Q: The target is the CRISPR type III-B protein Cmr5 from Cyanobacteriota: MNWQPYNLDQEAQRLVLAFRNKEGVIGQSHKMRVTVAYGLERFWGEHLRLLGKNDAKEREKGKYWQSVWKEFVRIMKRTGVELPSDEISDRNTEQIEEVAKKLWSLSLDDQKICLSVLTQFCDSLVWWTQRYKKAGDREEEV

The starting design is a 71-residue minibinder: MSEIERRKAIILEAAADYVGLYGDNKKAMRLFYKLYEKLKDADDDDEKFDIADEFFDAMDDDLDDEDEDDQ

The predicted pose of the binder on its target:
């Protein structure tokens, strides 16, 4: 049986593998799983907060959040929901407000679909994080 | 169950999953206990989120070998 290109699990695995070697970064998947319960705007905004930090380790966490958001946008586009994916500065209040307006303007049904998909995506991110973080340096391909 | 209690449960479940990676690590267990105690008194979503954020960042930074750009 061939899987279609929208496999959340495969996309989550790819993201975790891409960031697994950056110390302290993929554990953020657990915070993502919590953050989705607080809504799309807070989830989207976390990368801005982290990328604006002076600490390089915090910025690497921000890059992980940003990559997760961008992939989520690609996934949702294939379901017919358009989400903002523009890179913006945390100092540009007008751009931040524009993205927030786009997120607030989603219908309740679209917000529910987005949160459902993002929850499943974050569940997958956590699963792969636990697999690769606990294994340390071992190469376990299953 | 209220939405407030549901969000606390989500935080505690995610935290337990993360702590479980470290087995009986005392530092991780102390972080979890601190999270649990702070959440008992948290009344709004921003407070709960800040408490959770502190916990997850401590787990990421304090338990993963502080490689800190080891120069």
């Amino acid at each position: 049986m061939n899987w279609q290109p929208y496999n959340l699990d495969q996309e989550a695995q790819r993201l975790v593998l891409a960031f697994r070697n950056k110390e302290g970064v993929i554990g953020q998947s657990h915070k993502m799983r919590v953050t989705v319960a607080y809504g799309l705007e807070r989830f989207w905004g976390e990368h801005l907060r982290l990328l604006g930090k002076n600490d390089a380790k915090e910025r690497e966490k921000g890059k992980y959040w940003q990559s997760v958001w961008k992939e989520f946008v690609r996934i949702m586009k294939r379901t017919g929901v358009e989400l903002p994916s523009d890179e913006i500065s945390d100092r540009n209040t007008e751009q931040i407000e524009e993205v927030a307006k786009k997120l607030w303007s989603l219908s309740l049904d679209d917000q529910k679909i987005c949160l459902s998909v993002l929850t499943q995506f974050c569940d997958s991110l956590v699963w792969w994080t636990q697999r690769y973080k606990k294994a340390g340096d071992r190469e376990e391909e299953v | 169950m209220s939405e407030i209690e549901r969000r606390k449960a989500i935080i505690l479940e995610a935290a337990a999953d993360y702590v479980g990676l470290y087995g009986d690590n005392k530092k991780a267990m102390r972080l979890f206990y601190k999270l649990y105690e702070k959440l008992k008194d948290a009344d709004d979503d921003d407070e709960k989120f800040d408490i959770a954020d502190e916990f997850f960042d401590a787990m990421d930074d304090d338990l993963d070998d502080e490689d800190e750009d080891d120069q």

How does it sit on the target?

A: It uses its first and third helices. The first lies along target H30, V34 and Y38, reaching Q130 and K133. The third sets two phenylalanines against the same stretch, while its aspartates pair with target K31, R42, R49, K57 and K61. All structures and shifts in binding discussed here are computed, not measured.

Q: The first trial is I10->F, where the binder's isoleucine rests against target V34. True or false: it is predicted to outperform the starting design, our baseline.

A: False, it is predicted to underperform. No reliable bound arrangement emerges, so the new contacts are unknown. A rigid ring may fit poorly in the isoleucine's space.

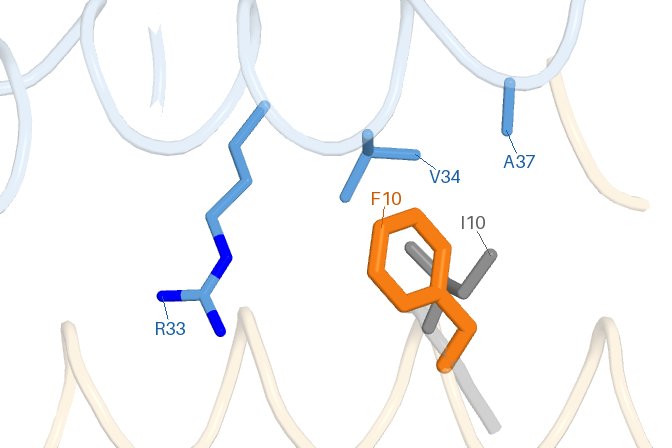
I10->F near target R33, V34 and A37, with the old side chain gray, the new one orange and target residues blue. Only one of the repeated predictions is pictured each time, with dashes for its possible hydrogen bonds; the description keeps to bonds found in a majority of the models.

Q: Binder R7 hydrogen-bonds to the backbone of target A37 and leans on Y38. Should R7->L bind worse than the baseline?

A: Yes, worse in the prediction, with an uncertain placement. Leucine's side chain cannot donate that hydrogen bond, which may remove an anchor.

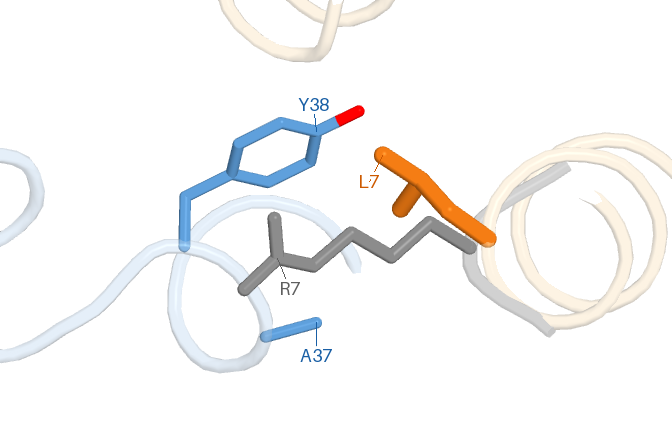
R7->L beside target A37 and Y38, with the variant overlaid on the earlier pose.

Q: D67->K reverses a charge in a binder loop with no lasting target contact. Is it modelled as affinity-enhancing, affinity-reducing or neutral?

A: Affinity-reducing, as modelled. The lysine finds no steady partner either, but binder D17 loses its backbone hydrogen bond to target Q130, and binder D64 its salt bridge to target K133. Positive charge might unsettle the acidic tail near a basic surface, though that link is indirect.

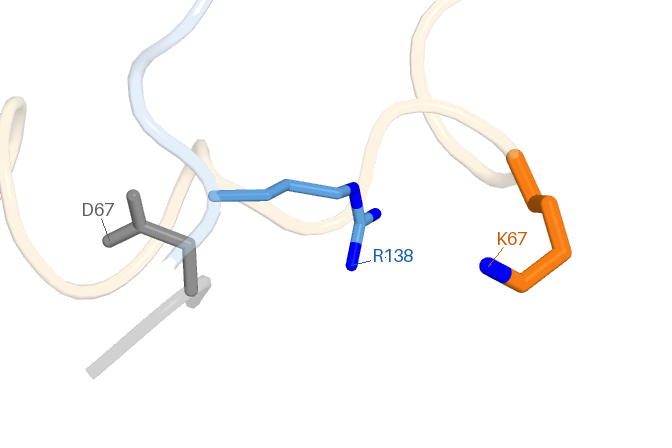
D67->K and target R138, with the old binder overlaid on the new pose.

Q: Binder D45 lies against target Y38. Does D45->T give the target a stronger predicted partner?

A: No, a weaker one is predicted, and its position on the target is unresolved. Threonine's branching next to the backbone might be awkward at this end of the third helix.

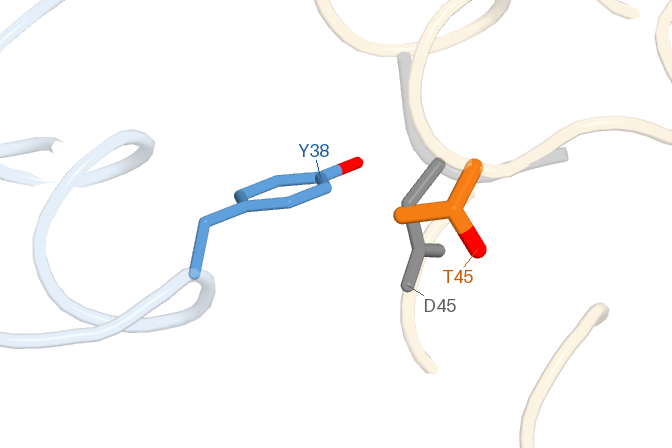
D45->T beside target Y38.

Q: Binder Y18 touches target G27, H30 and K133. True or false: Y18->E is expected to beat the baseline.

A: False, it is expected to fall short. There is no dependable structure to inspect. Glutamate could in principle pair with target K133, but it probably cannot replace the ring's broad packing surface.

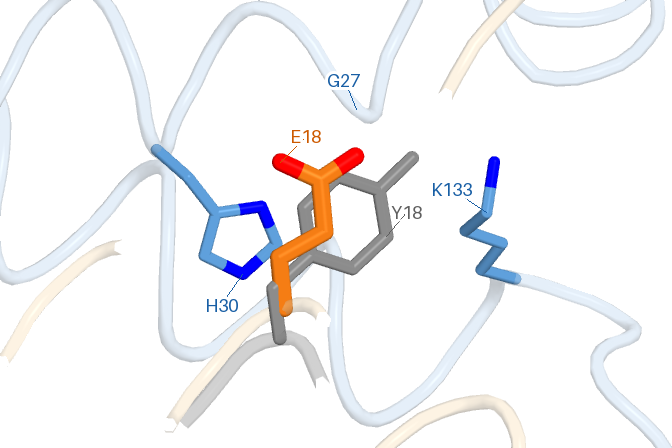
Y18->E among target G27, H30 and K133.

Q: Binder F49 sits against target T35, Y38 and R42. Should F49->W bind worse than the baseline?

A: No, it is predicted to bind better, and it becomes the baseline. Tryptophan still meets target Y38 and R42, extends to E46, and adds a hydrogen bond to T35 and a backbone hydrogen bond with Y38. The indole likely suits this partly polar patch because it offers both a larger face and an NH donor.

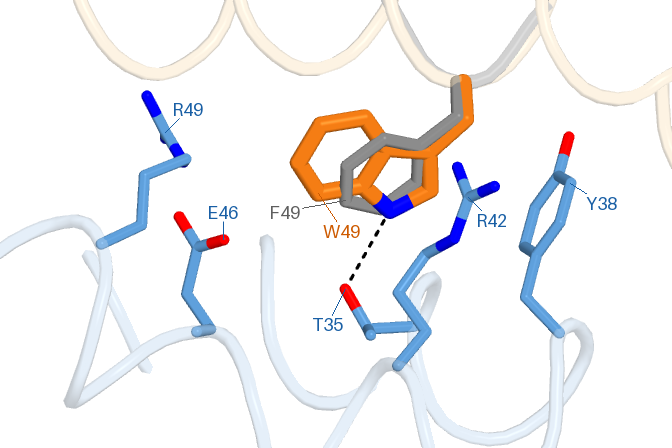
F49->W among target T35, Y38, R42, E46 and R49.

Q: With binder W49 in place, I10->W replaces the isoleucine touching target V34. How would you classify its predicted effect?

A: Affinity-reducing in the prediction, so isoleucine stays. Tryptophan contacts target R33, V34 and A37 and hydrogen-bonds to the R33 backbone, so the contacts alone don't explain the loss. Since phenylalanine also does worse, aromatic bulk here may strain the surrounding fit.

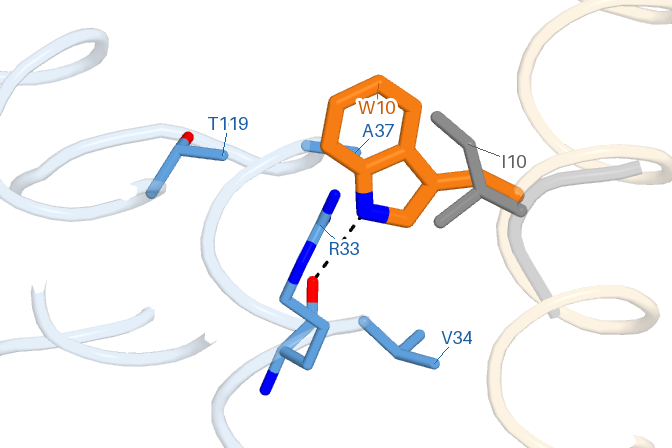
I10->W near target R33, V34, A37 and T119.

Q: Binder A14 only grazes target H30 and V34. Is A14->V expected to make a stronger partner?

A: Yes, a far stronger one is expected, and the baseline now carries both V14 and W49. Valine nestles against target H30, R33 and V34, although binder W49 gives up its backbone hydrogen bond with target Y38. The two extra methyl groups probably fill a gap that alanine leaves open.

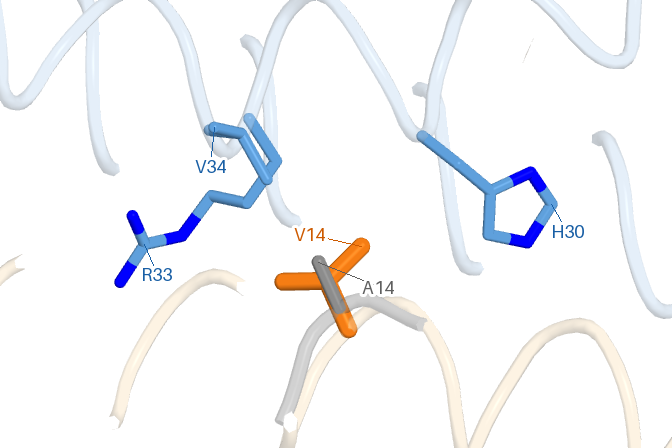
A14->V against target H30, R33 and V34.

Q: Binder D61 forms salt bridges with target K57 and K61 but lies near the negative E58. True or false: D61->N should outperform the baseline.

A: False, the two are predicted to roughly tie, so aspartate stays. Asparagine hydrogen-bonds to target K61. Removing the charge gives up both attraction and repulsion, which may approximately cancel.

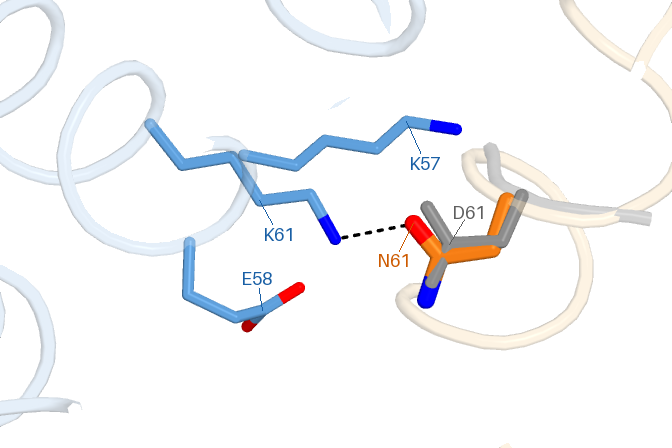
D61->N near target K57, E58 and K61.

Q: In this baseline, binder D45 both rests on target Y38 and makes a backbone hydrogen bond with it. Should D45->A bind worse?

A: No, predicted binding is about the same, and the baseline stands. Alanine loses the packing but keeps the hydrogen bond, while binder D60 gains one to the backbone of target Q28. The aspartate side chain therefore seems dispensable. Threonine's trouble may be its shape, though that trial uses an earlier baseline.

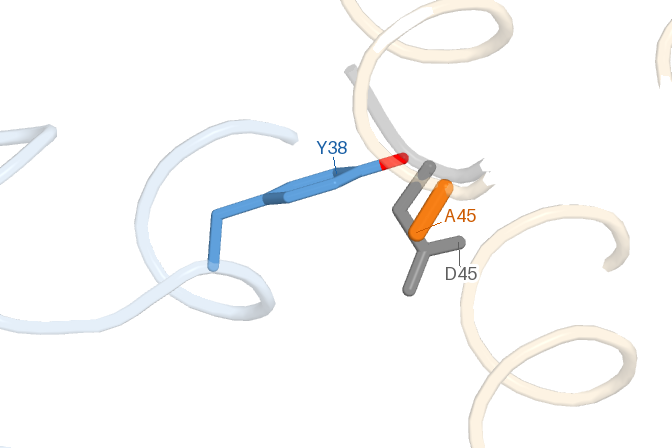
D45->A beside target Y38.

Q: Binder D60 tucks against target G24 and G27 and hydrogen-bonds to Q28. Is D60->Y computed to enhance affinity, reduce it or leave it alone?

A: It is computed to reduce it greatly. Tyrosine touches target G24, K57 and K61 and hydrogen-bonds to the E23 backbone instead of Q28. Binder D17, D45 and D57 also lose their hydrogen bonds to target Q130, Y38 and Q28, respectively. The target's glycines allow a close approach, and a large ring there plausibly shifts the whole binder.

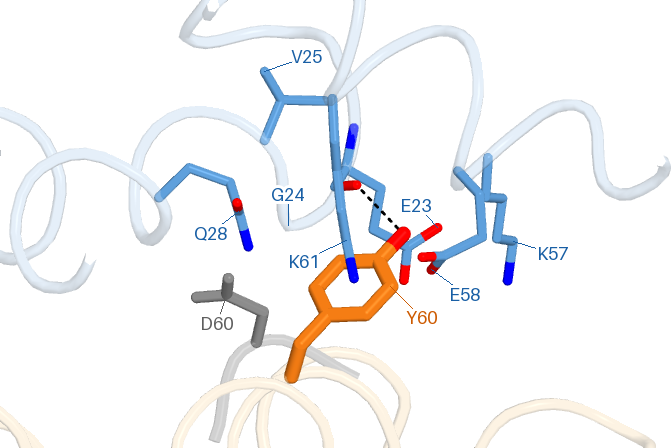
D60->Y among target E23, G24, Q28, K57 and K61.

Q: Y18->S shrinks the binder tyrosine that spans target G27, H30 and K133. Does that make a stronger partner in the prediction?

A: No, a far weaker one is predicted. Serine reaches only target H30, and binder D17 loses its backbone bond to target Q130. Together with the glutamate result, this suggests that the ring matters and a polar group alone is no substitute.

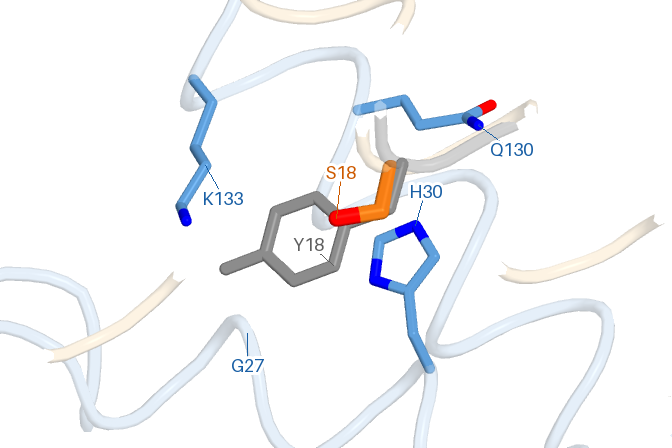
Y18->S among target G27, H30, Q130 and K133.

Q: Binder W49 hydrogen-bonds to target T35 and covers Y38, R42 and E46. True or false: W49->L is modelled to outperform the baseline.

A: False, it is modelled to underperform by a wide margin. Leucine keeps only target Y38 and R42. Binder R7 gains a backbone hydrogen bond with target Y38, but binder D17 and D45 lose their backbone bonds to the target. Hydrophobicity alone apparently cannot match the indole's reach and hydrogen bonding.

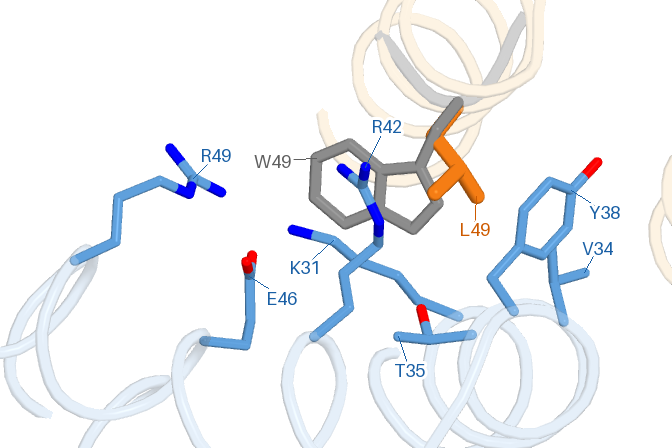
W49->L among target T35, Y38, R42 and E46.

Q: Binder F56 presses against target H30, K31 and V34. Should F56->Q bind worse than the baseline?

A: Yes, far worse by prediction, with no trustworthy placement. Flexible, polar glutamine is probably a poor replacement for a ring that covers the target's valine and the hydrocarbon part of its lysine.

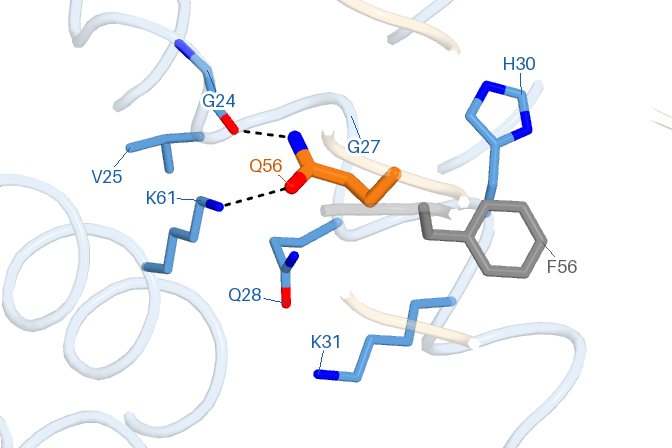
F56->Q near target G27, Q28, H30 and K31.

Q: Binder D46 makes a salt bridge with target R42. Which class does the prediction give D46->V?

A: It is predicted to be affinity-reducing, so aspartate stays. Valine has no persistent target contact, and neighbouring binder D45 loses its backbone bond with target Y38. The missing charge pair is the likely cost.

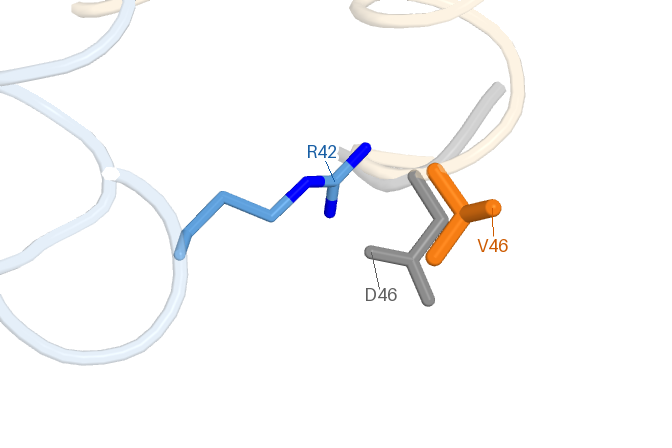
D46->V beside target R42.

Q: Binder D70 is in a loop, without a regular target contact. Is D70->W expected to give a stronger partner?

A: No, a roughly equivalent one is expected, and the change is not kept. Tryptophan makes no stable contact either, presumably because this position lies too far from the interface.

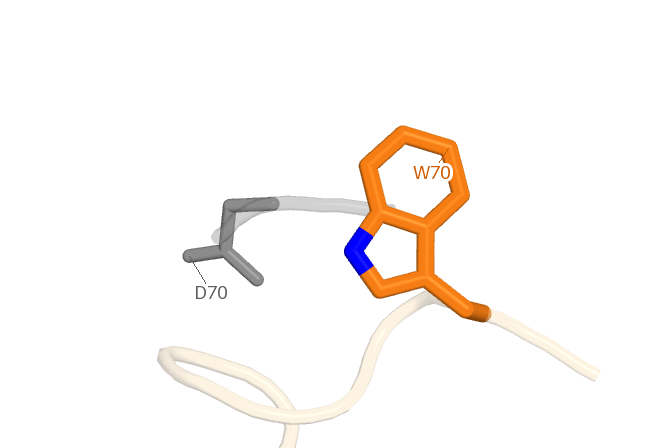
D70->W, with the old binder overlaid on the new pose and no target residue close enough to draw.

Q: Which design comes out best overall?

A: The one carrying F49->W and A14->V, which has a confidently modelled interface and is predicted to bind far better than the start: MSEIERRKAIILEVAADYVGLYGDNKKAMRLFYKLYEKLKDADDDDEKWDIADEFFDAMDDDLDDEDEDDQ

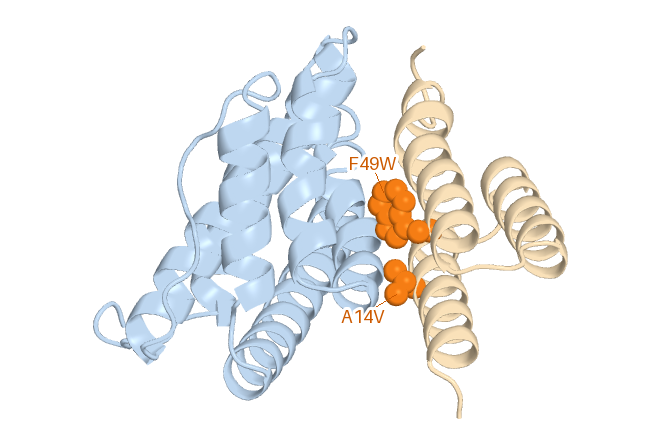
The final complex, with the target pale blue, the binder pale orange and the changed side chains V14 and W49 as orange spheres.

Q: What does this target want from a binder?

A: The predictions favor closely fitted packing along target H30 to Y38. On the binder, that means valine at 14, tryptophan at 49 for its breadth and its bond to target T35, and aromatic rings at 18 and 56. Around that core, they favor keeping binder R7 for its bond to the target backbone, binder D46 opposite target R42, and the short binder D60 against the target's glycines.

They tolerate alanine at binder position 45, asparagine at 61 and tryptophan at 70, without clear gain. They disfavor aromatic bulk at 10 and 60, losing the rings at 18, 49 or 56, threonine at 45 and lysine at 67. Extra size appears to help only where the target leaves room for it.